Scientist: How does a small helical protein grip a surface where oily and aromatic side chains sit among polar groups, partly on helices and partly on a loop? That is the problem posed by this site on a Death-on-curing family protein from Chthonomonas.

The target sequence is: MEYLTTHDIAWINTVVTGEMQPFNYIALESAMAGQYRYGNSQEVLAQAATFLRRLLFSPPFAKGNRRTALIATLTFLNRNGYRTAVSDEELVRILRDLERGVIDAHQAIEQMVVPAETQIQEDLRIFVQHQCLQHTKALQLALPGD

The starting binder, an 88-residue miniprotein, is: DKIMKLQAKLFRAFDKPNKEEIERGAEEVKEAAKELGVNLSEKKVRKIVKYALKGDRNGFLDFAMYLMKRIQRALRGEEEDEEEEEER

Here is the predicted structure of the unmutated complex.
């Protein structure tokens, strides 16, 4: 299992917003801790759902929490045996449905990814930069109100 | 909130265009922390300047997060010992 630290999440926020954002440290620690909710059980989808839910509904940063939540959650999933299975447009639609209460976080995660036999050898922060490039359209669509 | 305003000053210091303005920005962070009741060591002030002069954004963010954790603990009366400064 690979977990993102609070430093990784803050760095993702700087990448997606283009600058370092002020943050609520307690909220950031709480969101990061969501990845560990189920111990070593490797319930990756449930862990990702808790992580995503906390980043969106207990947002730690002054700006860019939606974009940070998207990239951070996809990074966690892609490094833990899943791959993104939907378009950028669909990713943003799923996030909006979650924000509006149409679906819950576990349903959102299930719609975003499928199991993959993936060995990601890249450094985490390099991988994040590639994820941001791959999902440029999603980041643009997620920008309003973020 | 006063803590988020202090964070903003800290991040703004990193983006100053030259050494003199970076050093002044770091002193402004020290003064803002002092107004909250927290005395930042000269070692921490010098680290702000060091990371900004290097242009090391990743290192600066990591140091800034460490620094804000220390400040928040101090404000709650939960000040940790000084040995934690040496980790960064």
């Amino acid at each position: 299992m690979e977990y993102l630290t609070t430093h990784d999440i803050a760095w993702i926020n700087t990448v997606v917003t283009g600058e370092m954002q002020p943050f609520n440290y307690i909220a950031l620690e709480s969101a990061m801790a969501g990845q560990y909710r189920y111990g070593n059980s490797q319930e990756v989808l449930a862990q990702a759902a808790t992580f995503l839910r906390r980043l969106l509904f207990s947002p730690p940063f002054a700006k860019g929490n939606r974009r940070t939540a998207l990239i951070a959650t996809l990074t966690f999933l892609n490094r833990n045996g899943y791959r993104t299975a939907v378009s950028d447009e669909e990713l943003v639609r799923i996030l909006r449905d979650l924000e509006r209460g149409v679906i819950d976080a576990h349903q959102a995660i299930e719609q975003m990814v499928v199991p993959a036999e993936t060995q990601i050898q890249e450094d985490l922060r390099i991988f994040v930069q590639h994820q941001c490039l791959q999902h440029t359209k999603a980041l643009q669509l997620a920008l309003p109100g973020d | 909130d006063k803590i988020m305003k202090l964070q903003a000053k800290l991040f703004r210091a990193f983006d100053k265009p030259n050494k003199e303005e970076i050093e002044r920005g770091a002193e402004e962070v020290k003064e803002a922390a002092k107004e909250l009741g927290v005395n930042l060591s000269e070692k921490k002030v010098r680290k702000i300047v060091k990371y900004a002069l290097k242009g090391d954004r990743n290192g600066f963010l990591d140091f800034a997060m460490y620094l804000m954790k220390r400040i928040q603990r101090a404000l709650r009366g939960e000040e940790e010992d000084e040995e934690e400064e040496e980790e960064r």

Colleague: The structures and outcomes here are all computed predictions, and none is a measurement. The binder's first helix lies against the target's loop from M20 to F23. Its fourth helix also reaches that loop, along with the target's helical residues T6, H7, A10, W11, Y25 and R125.

Scientist: Take M65K first. The binder's M65, on the fourth helix, rests against the target's T6, H7, A10 and F23. What does lysine do there?

Colleague: Predicted binding is weaker, so the starting design stays. The variant has no reliable placement on the target. Lysine is about as long as methionine, but its charged tip would probably be costly to bury beside A10 and F23.

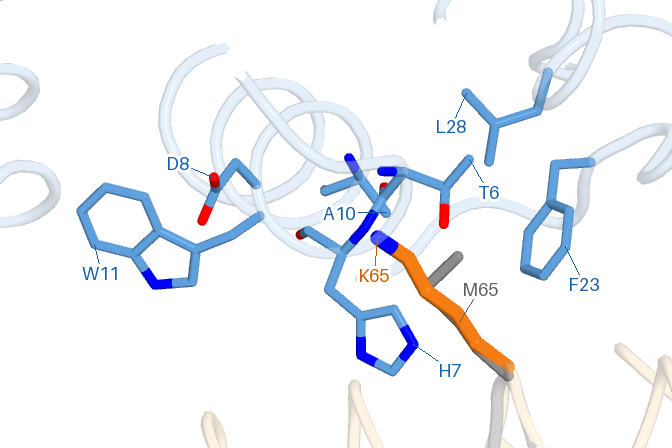
The binder's M65K swap is overlaid on the earlier pose near T6, H7, A10 and F23, with the old side chain gray, the new one orange and target residues blue. These views use one predicted model apiece and draw its polar contacts as dashes; the text goes by what most predictions agree on, which may be fewer bonds.

Scientist: What about F11H/L61M? The binder's F11, on the first helix, touches the target's M20 and Q21, while L61, on the fourth, meets A10, W11 and M20.

Colleague: The pair is predicted to destabilize the complex and is dropped. Its pose is uncertain. Histidine is more polar than phenylalanine and methionine more flexible than leucine, so either could loosen the hold on M20.

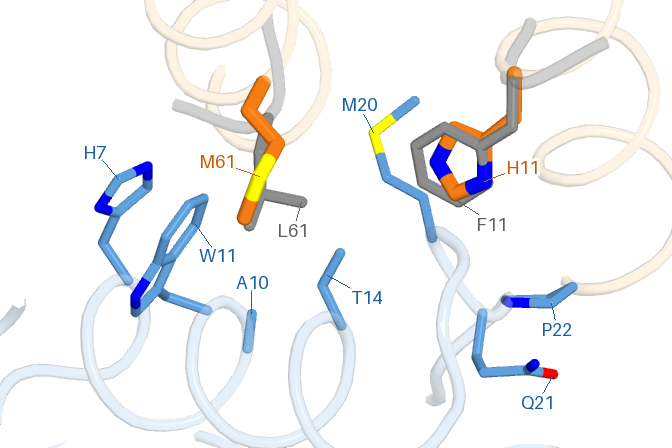
The binder's F11H and L61M are shown with target residues A10, W11, M20 and Q21.

Scientist: And F11A alone, removing the ring that lies against the target's M20 and Q21?

Colleague: The modelled interaction gets weaker, and we keep the starting design. No dependable pose emerges, but a lone methyl group probably leaves a gap against the loop.

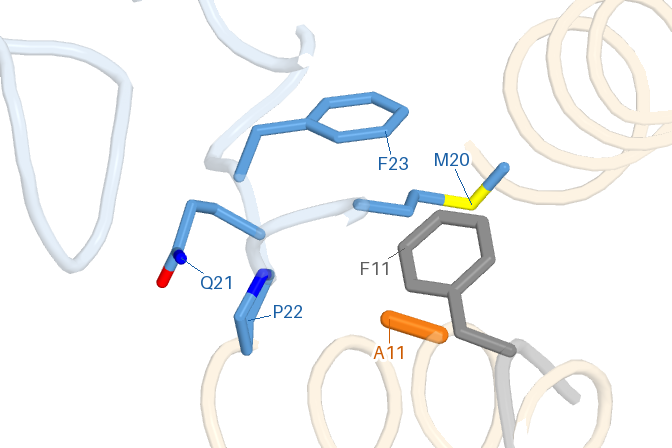
The binder's F11A is shown beside the target loop from M20 to F23.

Scientist: Next is F11L/R57K. That replaces the same ring, along with a fourth-helix arginine that only grazes the target's M20.

Colleague: Predicted binding is much stronger, and this becomes the best design so far. L11 keeps the target's M20 and Q21 and adds P22. K57 lies against W11, T14 and M20, although the binder's N58 loses its hydrogen bond to W11. Leucine may fit the loop more closely, and lysine's carbon chain may suit the tryptophan ring, but the two effects cannot be separated.

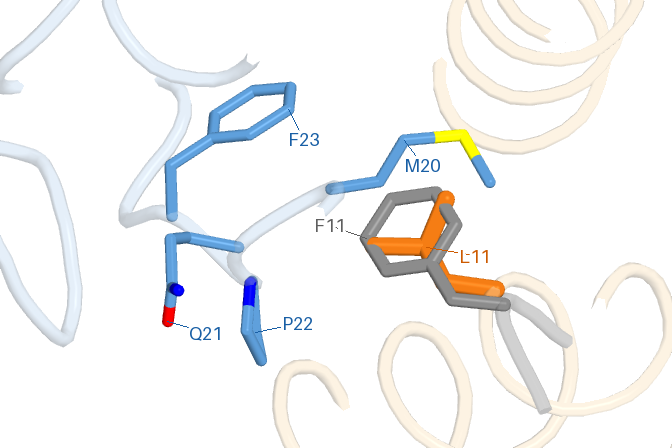
The binder's F11L is shown with target residues M20, Q21, P22 and F23.

Scientist: From there, what does A8V/M65N do? The binder's A8, on the first helix, just brushes the target's P22, and M65 still covers T6, H7, A10 and F23.

Colleague: It is predicted to destabilize the complex greatly, so neither swap is kept. The binder has no clear docked position. Asparagine would put a polar amide on a partly oily patch, and valine could crowd the loop or strain its own helix.

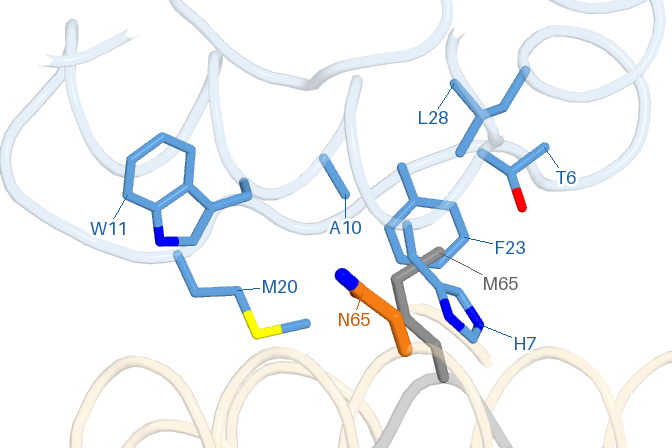
The binder's M65N is shown among target residues including T6, H7, A10 and F23.

Scientist: Suppose that methionine, over the same patch, becomes proline: M65P.

Colleague: The modelled interaction gets far weaker, with no trustworthy pose, and the swap is discarded. Proline cannot donate a backbone hydrogen bond, so it likely distorts the fourth helix as well as giving up methionine's reach.

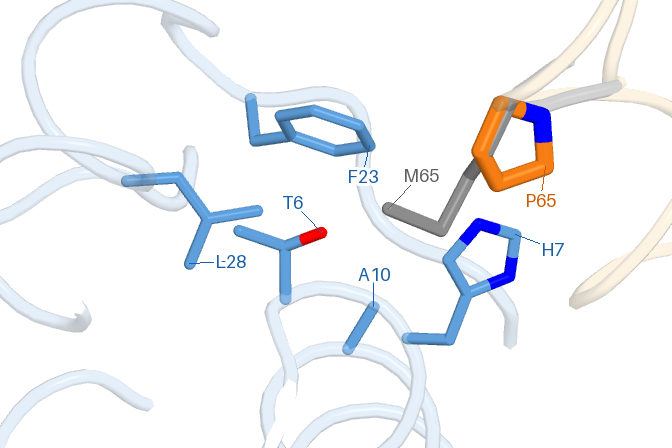
The binder's M65P is overlaid on the earlier pose beside target residues T6, H7, A10, F23 and L28.

Scientist: How about M4V/M65S? The binder's M4, on the first helix, touches the target's P22 and F23, and M65 meets F23 as well as T6, H7 and A10.

Colleague: Predicted binding is much weaker, so both methionines stay. The arrangement of the complex is uncertain. Both replacements are shorter and serine is polar, so lost nonpolar contact is a plausible cause, though neither swap can be singled out.

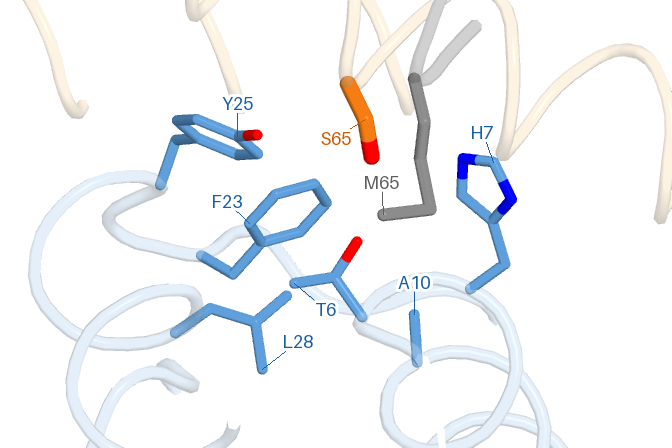
The binder's M65S is shown near target residues T6, H7, A10, F23 and Y25.

Scientist: Now L61M by itself. The binder's leucine sits against the target's A10, W11 and M20.

Colleague: This is predicted to destabilize the complex severely, and L61 is retained. The variant finds no convincing pose. Since methionine is also hydrophobic, I infer that shape matters: leucine's compact fork may fill this space in a way that a flexible, unbranched chain cannot.

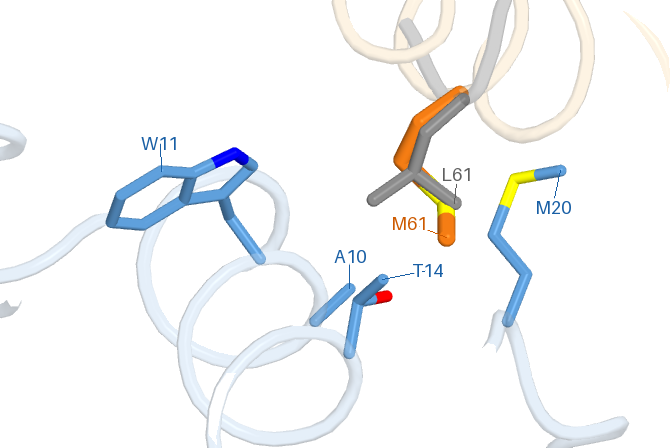
The binder's L61M is shown with target residues A10, W11, T14 and M20.

Scientist: What happens with L11W, where the binder's leucine touches the target's M20, Q21 and P22?

Colleague: The modelled interaction gets much weaker, so leucine stays. There is no reliable structure to inspect, but tryptophan's double ring may be too bulky to let the first helix settle against the loop.

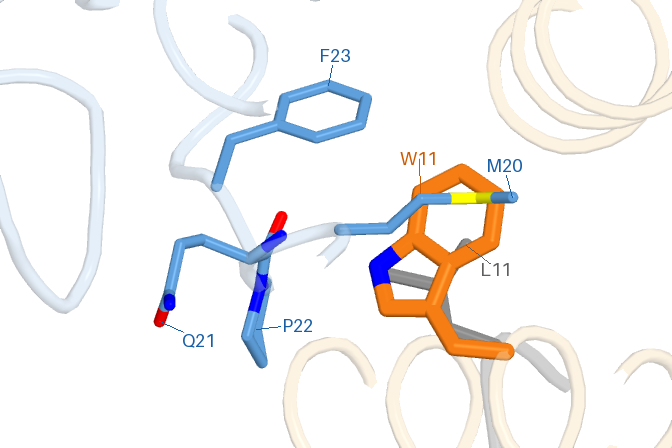
The binder's L11W is shown against target residues M20, Q21, P22 and F23.

Scientist: Then comes A64M, at a fourth-helix alanine with no lasting contact to the target.

Colleague: It is predicted to stabilize the complex and becomes the best design so far. M64 reaches the target's F23. The binder's M68 now meets F23 too, and M65 gains Y25 and L28, while K57 lets go of W11 and T14, and D62 no longer rests against H7. Covering that aromatic ring with a longer nonpolar chain probably outweighs the losses.

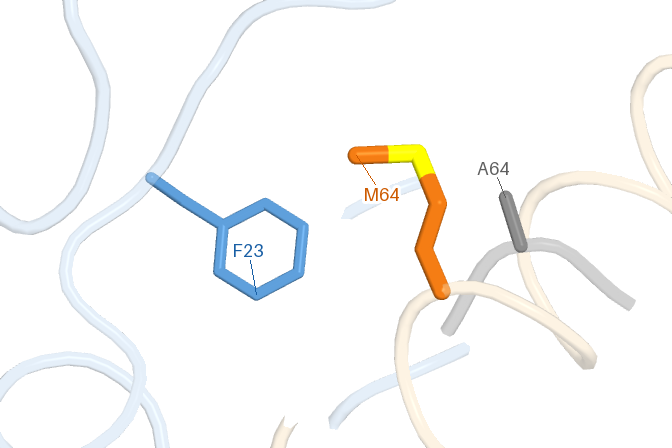
The binder's A64M is shown next to the target's F23.

Scientist: On that background, consider L11F/F60L. The binder's L11 now touches the target's M20 and P22, and F60, on the fourth helix, leans on M20.

Colleague: Predicted binding is weaker, and the pair is left behind. Both new residues touch M20, but position 11 loses P22. That happens even as the binder's D62 regains H7 and K69 meets Y25. Leucine may follow the loop better at 11, though the smaller side chain at 60 could also be responsible.

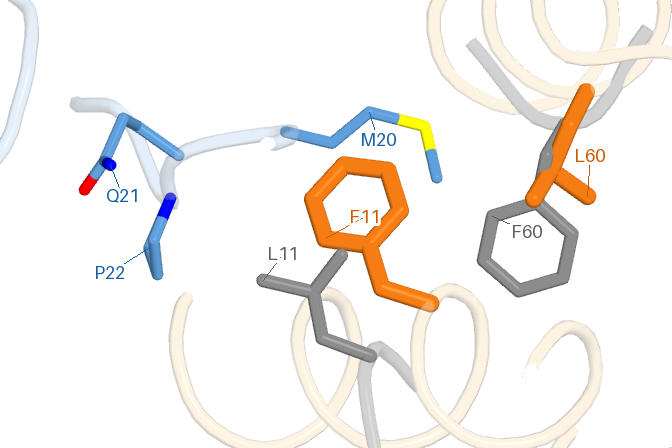
The binder's L11F and F60L are shown with target residues M20, Q21 and P22.

Scientist: Does M65K behave differently now that the binder's M65 contacts the target's T6, H7, F23, Y25 and L28?

Colleague: It is predicted to destabilize the complex heavily, so it is not adopted. Again the binder cannot be placed with confidence. A charge is likely unwelcome beside the target's F23 and L28.

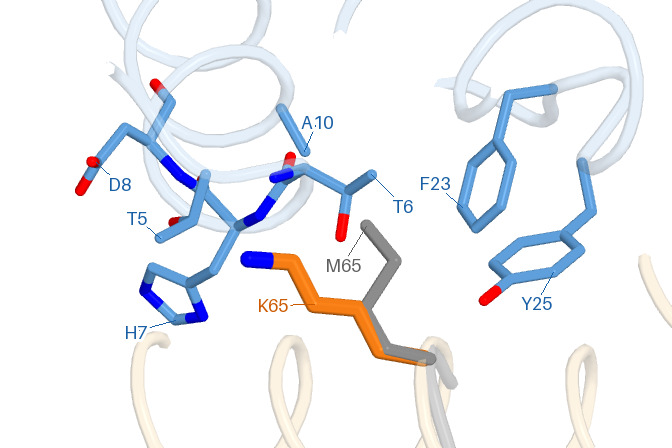
The binder's M65K is overlaid on the earlier pose near target residues T6, H7, F23 and Y25.

Scientist: And M65I, replacing that methionine and its same set of neighbors?

Colleague: The modelled interaction gets stronger, making this the best design so far. I65 touches only the target's T6 and H7, while the binder's D62 returns to H7 and K69 meets Y25. The shorter reach does not itself explain the gain. Perhaps a compact side chain that is still nonpolar lets the helix seat better.

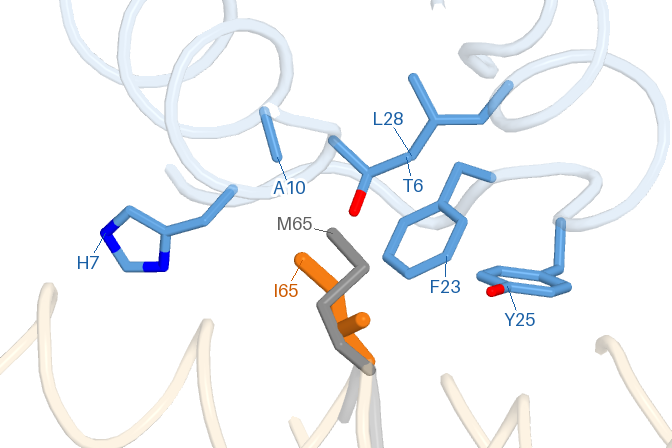
The binder's M65I is shown with target residues T6, H7, A10, F23, Y25 and L28.

Scientist: Farther along the fourth helix, the binder's Q72 lies against the target's Y25 and I26. What does Q72F do?

Colleague: Predicted binding is essentially unchanged, and glutamine stays. F72 touches the same residues, and the binder's N58 gains a hydrogen bond to the target's R125. This edge of the interface may be too exposed for an added ring to matter much.

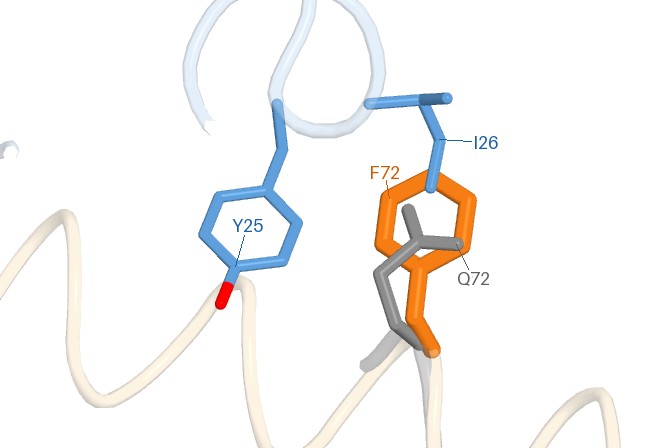
The binder's Q72F is shown beside the target's Y25 and I26.

Scientist: What of Q7E? The binder's Q7, on the first helix, touches the target's P22 and hydrogen-bonds to the backbone of F23.

Colleague: Predicted binding is far weaker, with no settled pose, so Q7 is kept. Glutamate has nearly the same shape, but it lacks the amide's hydrogen-bond donor and carries a negative charge. Both differences could spoil a close approach to the loop's backbone.

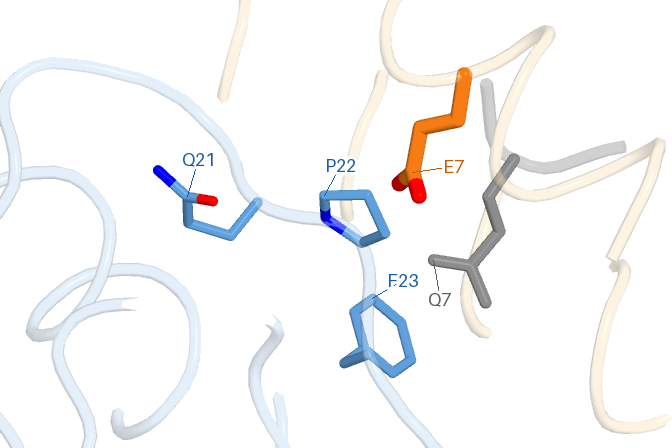
The binder's Q7E is overlaid on the earlier pose beside target residues Q21, P22 and F23.

Scientist: Take K44G/N58H. The binder's K44, on the third helix, has no persistent target contact. N58, on the fourth, hydrogen-bonds to the target's H7 and touches H7, W11 and R125.

Colleague: Together they are predicted to stabilize the complex, giving the best design so far. H58 keeps the same partners and hydrogen bond, and G44 remains out of contact. The binder's L11 regains Q21, and K57 regains W11. A histidine ring might fit better against W11 and R125, but glycine could act indirectly, so neither earns the credit alone.

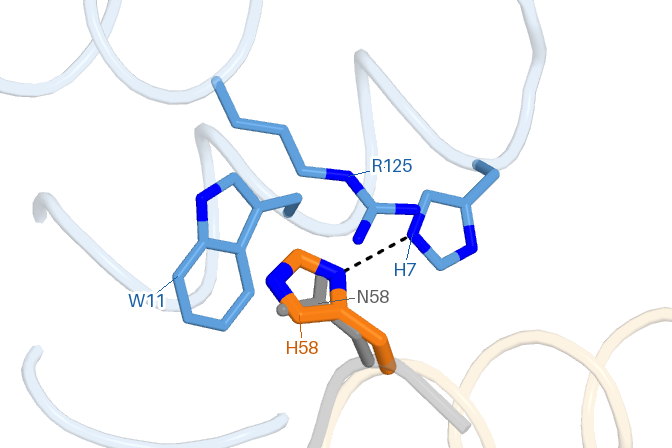
The binder's N58H is shown with the target's H7, W11 and R125.

Scientist: How does L11V/K57L fare? The binder's L11 spans the target's M20, Q21 and P22, and K57 touches W11 and M20.

Colleague: The modelled interaction gets much weaker, and both swaps are dropped. V11 reaches only M20, while L57 keeps W11 but trades M20 for T14. Both side chains are shorter, and their combined retreat from the loop is the likely cost.

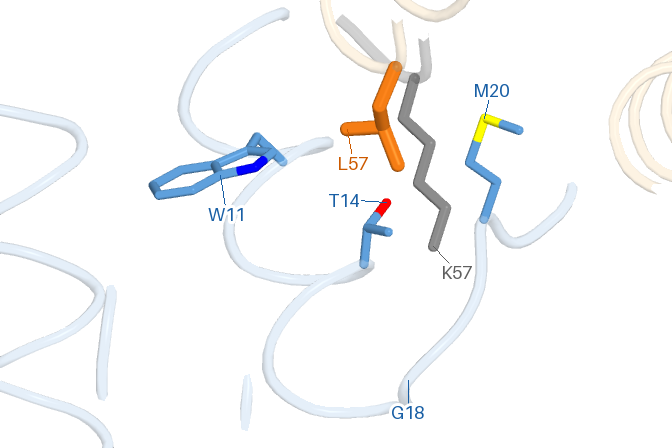
The binder's K57L is shown with target residues W11, T14, G18 and M20.

Scientist: And L61N, with the binder's leucine now against the target's H7, A10, W11 and M20?

Colleague: It is predicted to destabilize the complex sharply, so L61 remains. No credible pose comes out. Asparagine branches much as leucine does, but its amide probably lacks polar partners here. Taken with L61M, this suggests that both shape and hydrophobicity count.

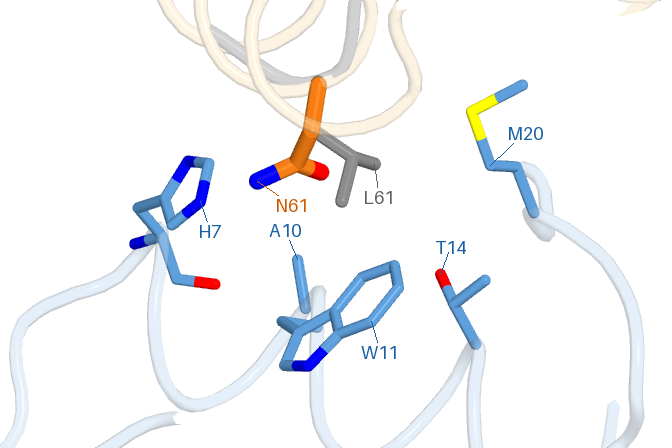
The binder's L61N is overlaid on the earlier pose among target residues H7, A10, W11, T14 and M20.

Scientist: What about F60H, changing the binder ring that leans on the target's M20?

Colleague: Predicted binding is weaker, and phenylalanine stays. H60 still touches M20, the binder's M64 joins it, and H58 gains a hydrogen bond to R125. However, the binder's F14 and K57 lose M20, and L11 loses Q21. A smaller, more polar ring seems to loosen the cluster around the target's methionine.

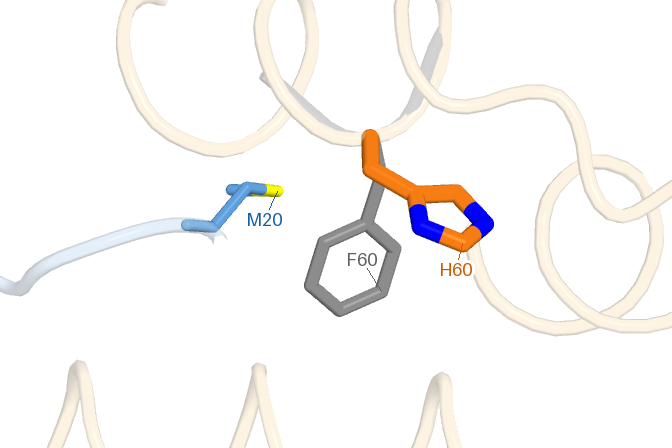
The binder's F60H is shown beside the target's M20.

Scientist: Which design comes out best overall?

Colleague: The one carrying F11L/K44G/R57K/N58H/A64M/M65I. Its predicted binding is much stronger than the starting design's, and its interface is modelled with confidence.

Its sequence is: DKIMKLQAKLLRAFDKPNKEEIERGAEEVKEAAKELGVNLSEKGVRKIVKYALKGDKHGFLDFMIYLMKRIQRALRGEEEDEEEEEER

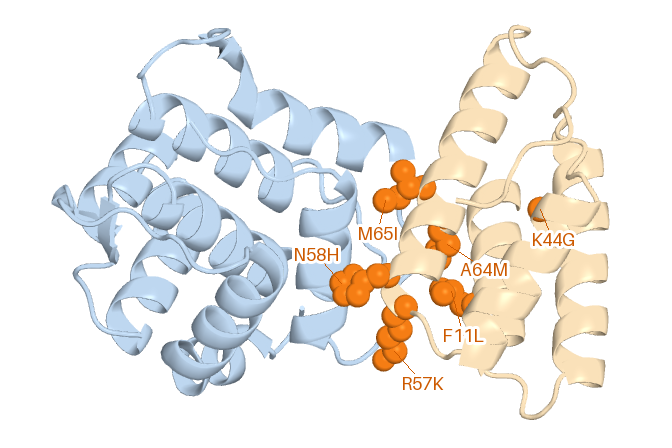
The whole final complex is shown with the target pale blue, the binder pale orange and the side chains that differ from the start as orange spheres.

Scientist: So what does this target want from a binder?

Colleague: The predictions favor a closely fitted, mostly nonpolar cover for the target's loop. The binder's L11, F14, F60 and L61 gather around the target's M20, with L11 extending to Q21 and P22, and L61 to A10 and W11. Methionines at binder positions 64 and 68 cover F23, and a compact isoleucine at 65 sits against T6 and H7.

Among polar contacts, the predictions favor a neutral glutamine at binder position 7 for the backbone of the target's F23. The binder's H58 and D62 hydrogen-bond to H7, and K57 lies across W11 and M20, although their separate contributions are unresolved. Position 72 accepts glutamine or phenylalanine about equally.

The choices predicted to weaken binding are a tiny or very bulky side chain at binder position 11, glutamate at 7, histidine at 60, methionine or asparagine at 61, and lysine or proline at 65. Small polar residues at 65 also look unfavorable, though they appear only alongside other swaps.